How does a protein grip a surface that mixes charge with grease? The site in question, on a response regulator from Adhaeribacter, is mostly helical, with leucines, alanines and a proline set among many acidic side chains. A binder has to cover the nonpolar atoms while leaving the carboxylates with water or another polar partner.

The target sequence: MPMIPQVFIIDDDEMSCYLTRFMLKLQQAASDIVTYFDAEEALKAIETGLEQGNLPNLILLDLNMPHLDGWEFLDALAPLEEKLTNKLKIFILTSSVDPYDEERSRAYSLVSGFLPKPLSAETANLFKQQFGVNNNE

The starting binder, a nanobody: EVQLVESGGGLVQPGGSLRLSCAASGYISSIIYMGWYRQAPGKGREFVAAIYSSGSTFYADSVKGRFTISRDNSKNTVYLQMNSLRAEDTAVYYCAAFAGGSYSGTYWGQGTQVTVSS

Predicted complex (target, then binder):
Amino acid sequence: MPMIPQVFIIDDDEMSCYLTRFMLKLQQAASDIVTYFDAEEALKAIETGLEQGNLPNLILLDLNMPHLDGWEFLDALAPLEEKLTNKLKIFILTSSVDPYDEERSRAYSLVSGFLPKPLSAETANLFKQQFGVNNNE
Amino acid sequence: EVQLVESGGGLVQPGGSLRLSCAASGYISSIIYMGWYRQAPGKGREFVAAIYSSGSTFYADSVKGRFTISRDNSKNTVYLQMNSLRAEDTAVYYCAAFAGGSYSGTYWGQGTQVTVSS
């Protein structure tokens, strides 16, 4: 049964993080789920992870956050883009229904999709199929 | 607002060295990274090196081991020490800074020419 080795949830809303984590666990989609309520702390984790070869496979990123928002998080990754390509994928997971936000997201090569909250069981299973790893692979 | 002033470009022979400087001014407390990009004639702008506010440094594979990015103690000036220069390093070098907060955005210097030629 494939499971994603590590997922980051970057979202300042505790309830949103809980629901996202719950859905990933319910679908047995991820082995390790790390939550960052502060996008700057997530950025530092990615910097360290690049140096140590320890990166998440999947990032679920909220847009509306204080201090460093989701767009600013993506912009801060620009120097790291080539090193992160093919090592992780970012999906925006947001309450925004603005078509402009979805169009804007296409400008970021590290962003693989734009998804509404809450994370659905269908989407969690697609992540599992796409990014999951098990001993029988 | 953030302003960036580069200096240190010039003409150098293959195997030579140059040191680029970039001084940031204005609202610099929110800078997340500073770094260098370059653009050769007829090519797109490419990443060279960056230093994050954490102190972490990252390099393009093409310059790793030859170029070193650093910053002064005030964290408002970054340097690019370029050793073992090659013809393929010829480009306009641009300082870049990314700031968060009220003046969020990527800021660019005007560029400084580096030419490696015998």

Residues are numbered sequentially along each chain, not by an antibody scheme. Every structure and change in binding here is a computational prediction, not an observation. Each candidate is made from the parent, the best design so far, and compared with it.

## Phe58 to Tyr

What happens when the binder's Phe58, in CDR2, gains a hydroxyl by mutation to Tyr?

Prediction: The candidate scores far below the parent. Phe58 lies against the target's Leu50, Leu80, Glu47 and Glu51, a reasonable home for a ring, since even glutamate has a nonpolar stem. The Tyr variant cannot be placed reliably, so no contacts explain the loss.

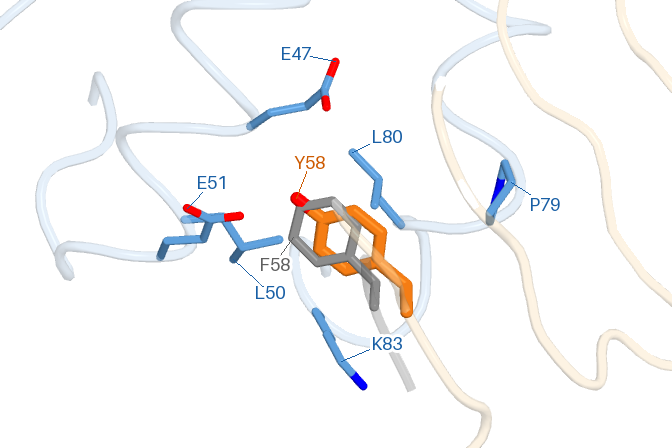
Phe58 to Tyr, with the old side chain gray, the new one orange, and target residues including Leu50 and Leu80 blue. Dashes in these pictures mark polar contacts in a single prediction; the text follows the consensus of the predictions, so the two can differ.

## Phe58 to Asp

How does a small, charged side chain fare here, with Phe58 mutated to Asp?

Prediction: It scores far below the parent, and its binding geometry is uncertain. Asp probably gives up the ring's packing against the target's leucines while bringing negative charge toward Glu47 and Glu51.

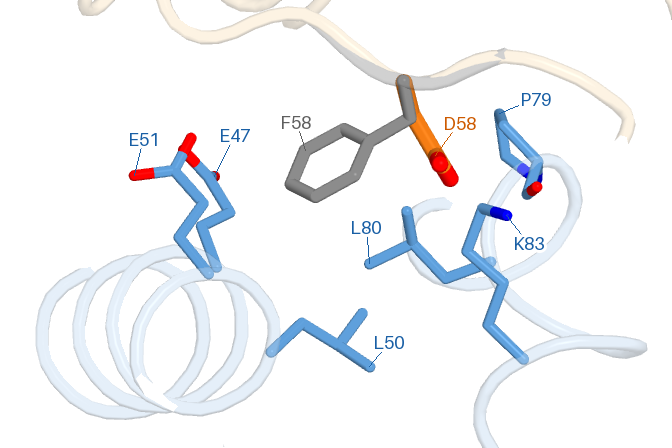
Phe58 to Asp, overlaid on the parent's pose near target Glu47, Leu50, Glu51 and Leu80.

## Tyr52 to His

What does a different ring do elsewhere in CDR2, with Tyr52 changed to His?

Prediction: This mutation scores far below the parent. Tyr52 touches the target's Leu43, Glu47, Pro79 and Leu80 and hydrogen-bonds to the backbone of Ala76. No dependable complex emerges with His, which may be too short to do both jobs.

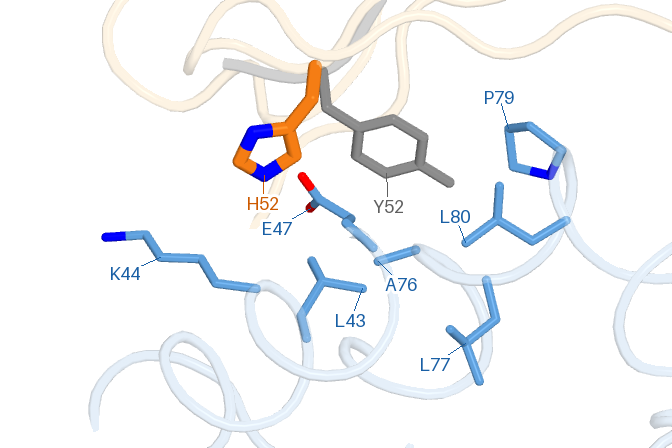
Tyr52 to His, superimposed on the parent's pose beside target Leu43, Ala76, Pro79 and Leu80.

## Gly101 to Gln, Ser104 to Asp

What follows from two polar mutations in CDR3, Gly101 to Gln and Ser104 to Asp?

Prediction: The pair scores below the parent. Gly101 only grazes the target's His67 and Glu72, while Ser104 rests against Glu72 and hydrogen-bonds to it. Neither replacement holds a lasting contact. Trading a hydrogen-bond donor for an acid beside glutamate is a plausible cost, but the two mutations are not tested apart.

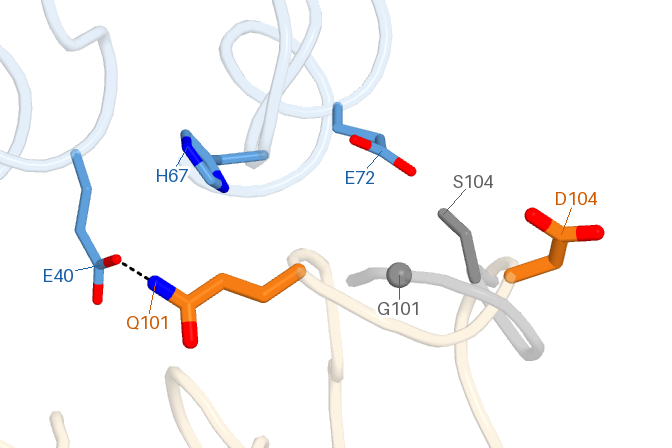
Gly101 to Gln and Ser104 to Asp, with target Glu40, His67 and Glu72.

## Tyr52 to Ile

Suppose the binder's Tyr52 changes to Ile, a branched hydrocarbon. What then?

Prediction: Ile scores far below the parent and leaves the binder without a trustworthy placement. Its side chain cannot hydrogen-bond to the target's Ala76 or lay a flat ring against Pro79, which suggests that hydrophobicity alone is not enough here.

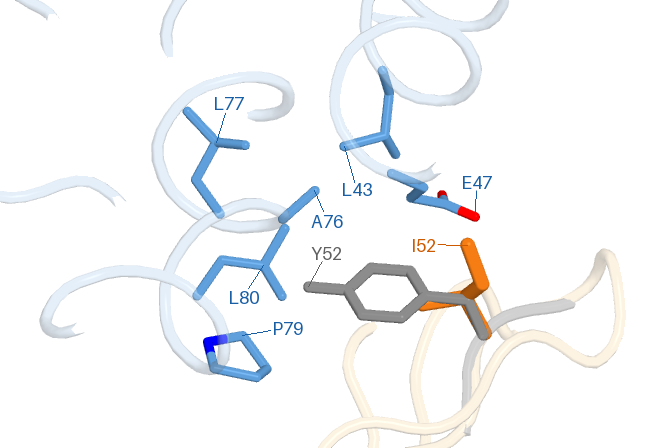
Tyr52 to Ile, set on the parent's pose among target Glu47, Ala76, Pro79 and Leu80.

## Phe58 to Asn

Where does a neutral amide leave the binder, when Phe58 mutates to Asn?

Prediction: The result scores far below the parent. Asn58 hydrogen-bonds to the backbone of the target's Pro79 and touches Leu80 and Lys83, but the ring's contacts with Glu47, Leu50 and Glu51 are gone. The new bond apparently does not repay the lost packing.

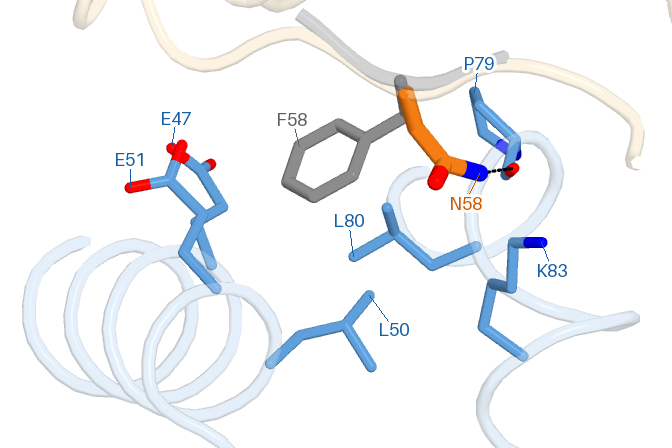
Phe58 to Asn, with target Leu50, Pro79, Leu80 and Lys83.

## Phe98 to Met

In CDR3, what is the effect of exchanging a ring for a flexible chain, Phe98 to Met?

Prediction: This candidate scores above the parent and takes its place, so Met98 is carried forward. Both side chains lie against the target's Glu72, Asp75 and Ala76, so the contacts alone do not explain the gain. Met may simply follow the helix surface more closely than a rigid ring.

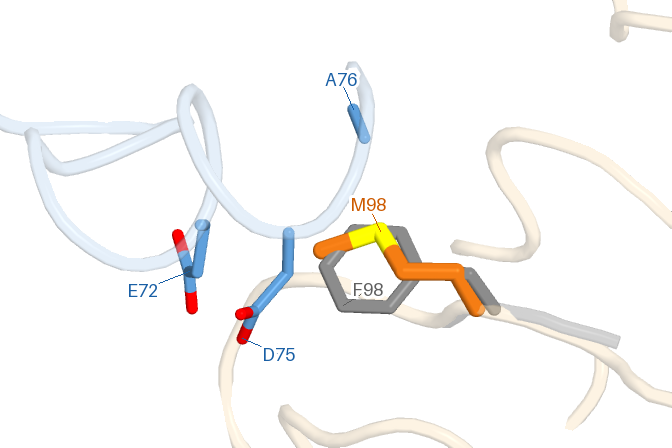
Phe98 to Met, beside target Glu72, Asp75 and Ala76.

## Ser56 to Arg, Phe58 to Tyr

How does CDR2 respond to Ser56 to Arg together with Phe58 to Tyr?

Prediction: The combination scores below the parent. Arg56 still touches the target's Glu47 and forms a salt bridge with Glu51, but loses serine's hydrogen bond to Glu47. Tyr58 keeps the target's Leu50, Leu80 and Lys83 while letting go of both glutamates. Elsewhere, binder Asp61 loses its salt bridge to Lys83, and binder Gly101 its backbone hydrogen bond to Glu72. These scattered losses may outweigh the new charge pair.

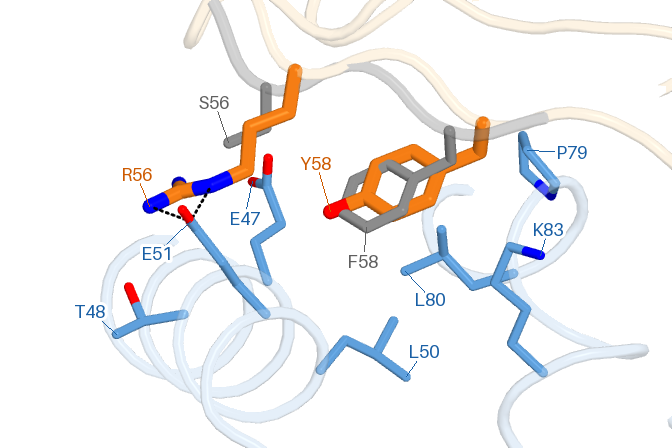
Ser56 to Arg and Phe58 to Tyr, with target Glu47, Leu50, Glu51, Leu80 and Lys83.

## Tyr52 to Phe, Met98 to Phe

What if the binder takes Tyr52 to Phe along with Met98 to Phe, the starting residue?

Prediction: Together they score far below the parent, with no clear docking arrangement. Phe52 lacks the hydroxyl that presumably bonds to the target's Ala76 backbone. The candidate also undoes the gain at binder position 98, so the hydroxyl cannot take all the blame.

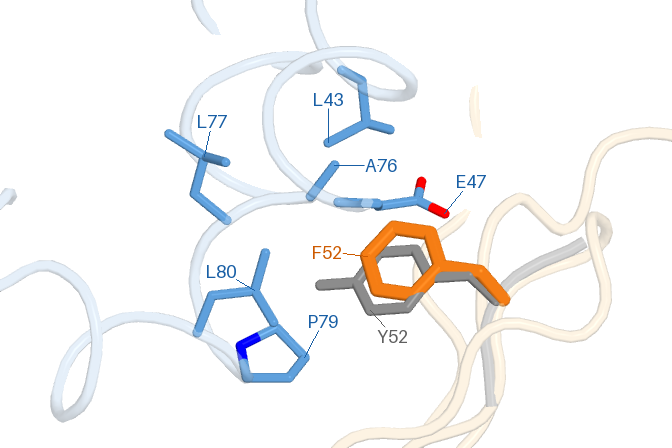
Tyr52 to Phe, overlaid on the parent's pose near target Ala76, Pro79 and Leu80.

## Tyr52 to His, with Met98

How does Tyr52 to His fare now that the parent carries Met98?

Prediction: Again it scores far below the parent, and the complex is unresolved. The same result in two backgrounds suggests that tyrosine's packing and hydrogen bond matter with either residue at binder position 98.

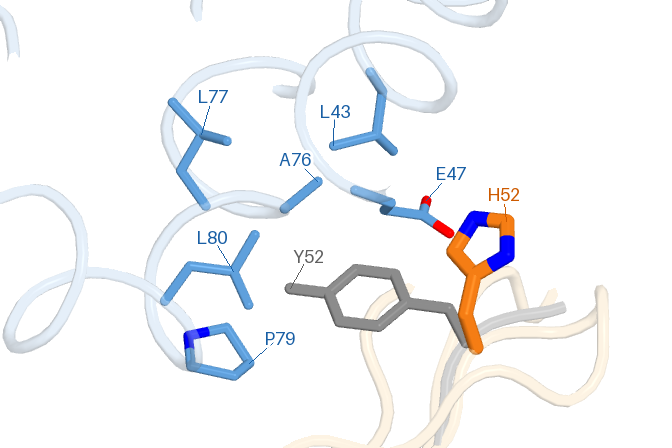
Tyr52 to His, placed on the parent's pose with target Glu47, Ala76, Pro79 and Leu80.

## Tyr33 to Phe

Turning to CDR1, what comes of mutating Tyr33 to Phe?

Prediction: Phe scores far below the parent. Either ring sits against the target's Ala76 and Pro79, so the contacts leave this drop unexplained. A hydroxyl with no evident target partner is not necessarily dispensable.

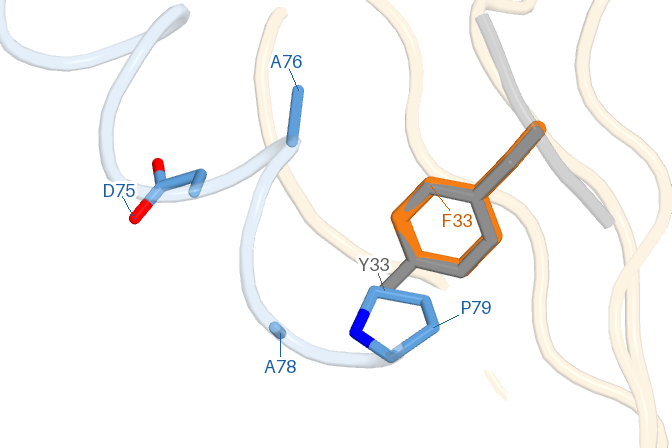
Tyr33 to Phe, beside target Asp75, Ala76, Ala78 and Pro79.

## Gly100 to Asp

What happens when CDR3 gains a side chain through Gly100 to Asp?

Prediction: The mutant scores below the parent. Gly100 just brushes the target's Glu72, whereas Asp100 puts a negative charge near both Glu40 and Glu72. Repulsion is the likely cost.

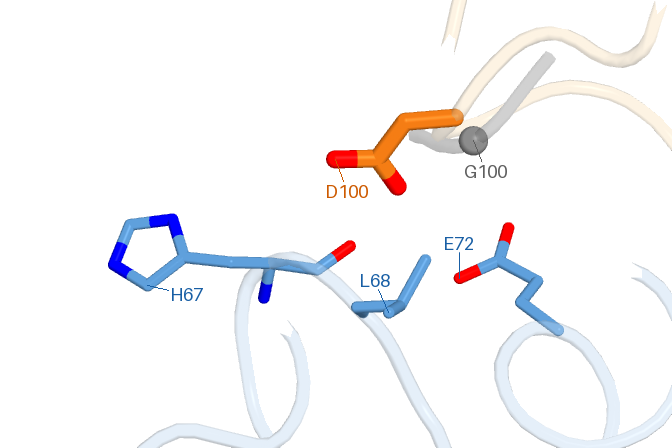
Gly100 to Asp, with target His67, Leu68 and Glu72.

## Ser56 to Ile

Back in CDR2, what does the larger, nonpolar side chain of Ser56 to Ile bring?

Prediction: This candidate scores below the parent. Ile56 leans on the target's Glu47 and Glu51 but cannot replace serine's hydrogen bond to Glu47. Covering a carboxylate without offering it a polar partner is probably unfavorable.

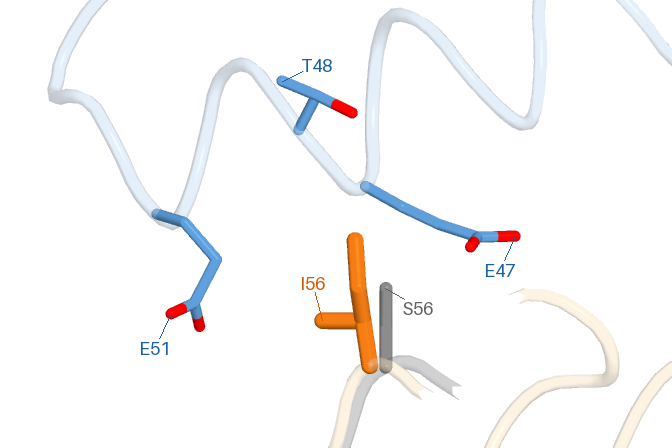
Ser56 to Ile, near target Glu47, Thr48 and Glu51.

## Ser56 to Arg

And what of the binder mutation Ser56 to Arg on its own?

Prediction: It scores far below the parent, and no reliable structure shows what replaces serine's bond to the target's Glu47. Arg may be awkward to fit despite its complementary charge. Arg56 and Tyr58 each cost more singly than they do as a pair, although Tyr58 alone is tested in an earlier parent, so effects need not add up.

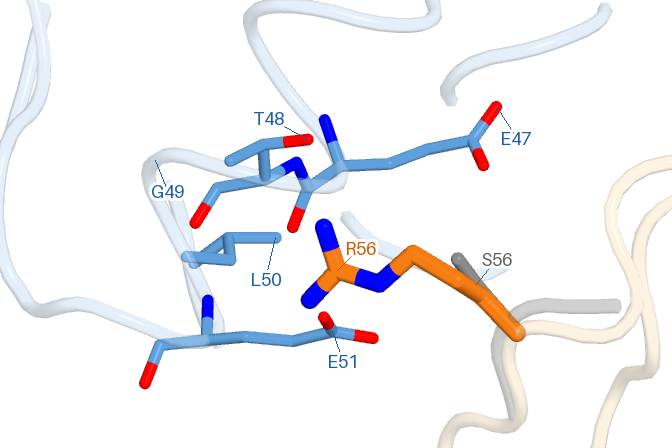
Ser56 to Arg, superimposed on the parent's pose by target Glu47, Leu50 and Glu51.

## Ser54 to Thr, Gly100 to Leu

What results from Ser54 to Thr in CDR2 combined with Gly100 to Leu in CDR3?

Prediction: The pair scores above the parent, and both mutations are kept. Thr54 preserves serine's hydrogen bond to the target's Glu47 and adds contact with Lys44. Leu100 settles against the target's Leu68 and Glu72, where glycine hardly made contact. In exchange, binder Ile32, Tyr52 and Ser56 stop packing against target Leu68, Leu43 and Glu47, respectively. Added nonpolar contact may explain the gain, but neither mutation can be credited alone.

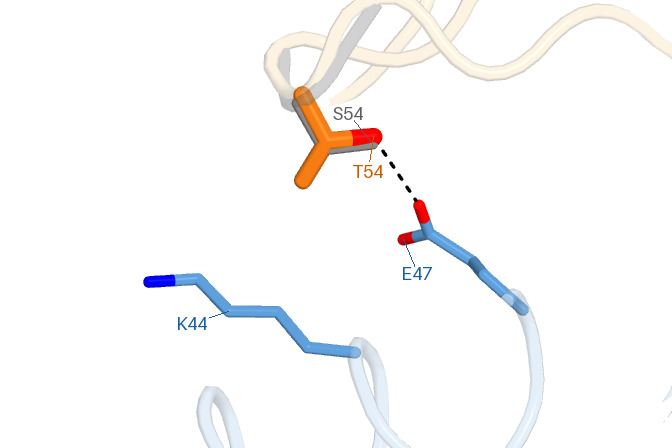
Ser54 to Thr, with target Lys44 and Glu47.

## Tyr52 to Phe, Ser56 to Arg

How does this parent respond to Tyr52 to Phe paired with Ser56 to Arg?

Prediction: The candidate scores far below it, and the modelled binder moves to a different patch. In the parent, Tyr52 hydrogen-bonds to the target's Ala76 backbone, and Ser56 to Glu47 and Glu51. Now Phe52 meets the target's Met15, Tyr18 and Leu19, while Arg56 touches Tyr18 and forms a salt bridge with Glu14. Losing the original hydrogen bonds may leave too little to hold the earlier orientation.

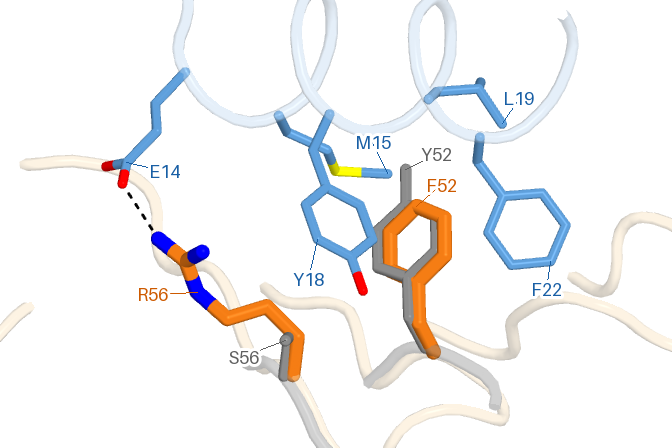
Tyr52 to Phe and Ser56 to Arg, with the parent overlaid on the new pose near target Glu14, Met15, Tyr18 and Leu19.

## What does this target want?

The best design overall carries Ser54 to Thr, Phe98 to Met and Gly100 to Leu. It scores far above the starting nanobody, and its interface is predicted with confidence.

Its sequence: EVQLVESGGGLVQPGGSLRLSCAASGYISSIIYMGWYRQAPGKGREFVAAIYSTGSTFYADSVKGRFTISRDNSKNTVYLQMNSLRAEDTAVYYCAAMALGSYSGTYWGQGTQVTVSS

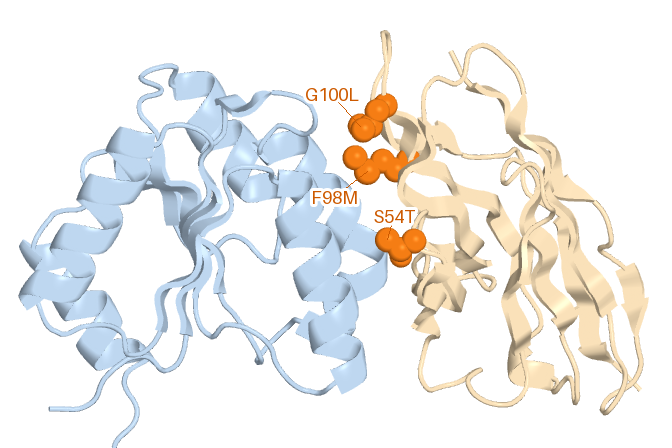
The whole final complex, with the target pale blue, the binder pale orange, and side chains that differ from the start as orange spheres.

The predictions favor an aromatic core over the target's Pro79, Leu80 and Leu50. In the binder, this means Tyr52 for packing and a backbone hydrogen bond, Phe58 against the leucines, and Tyr33 with its hydroxyl intact, joined on Pro79 by Phe47 and Ala50.

Around that core, they favor small hydroxyl side chains facing the acids: binder Thr54 and Ser56 at target Glu47, Ser56 also at Glu51, and Ser104 at Glu72. The binder's Asp61 and Tyr59 backbone hold the target's Lys83. In CDR3, flexible Met is preferred to Phe at 98, and Leu at 100 is favored at least in company with Thr54.

The changes to avoid, by these predictions, are replacing the aromatics at binder positions 33, 52 and 58, even with close relatives, putting bulky Ile or Arg at 56, and bringing acidic side chains toward the target's Glu72.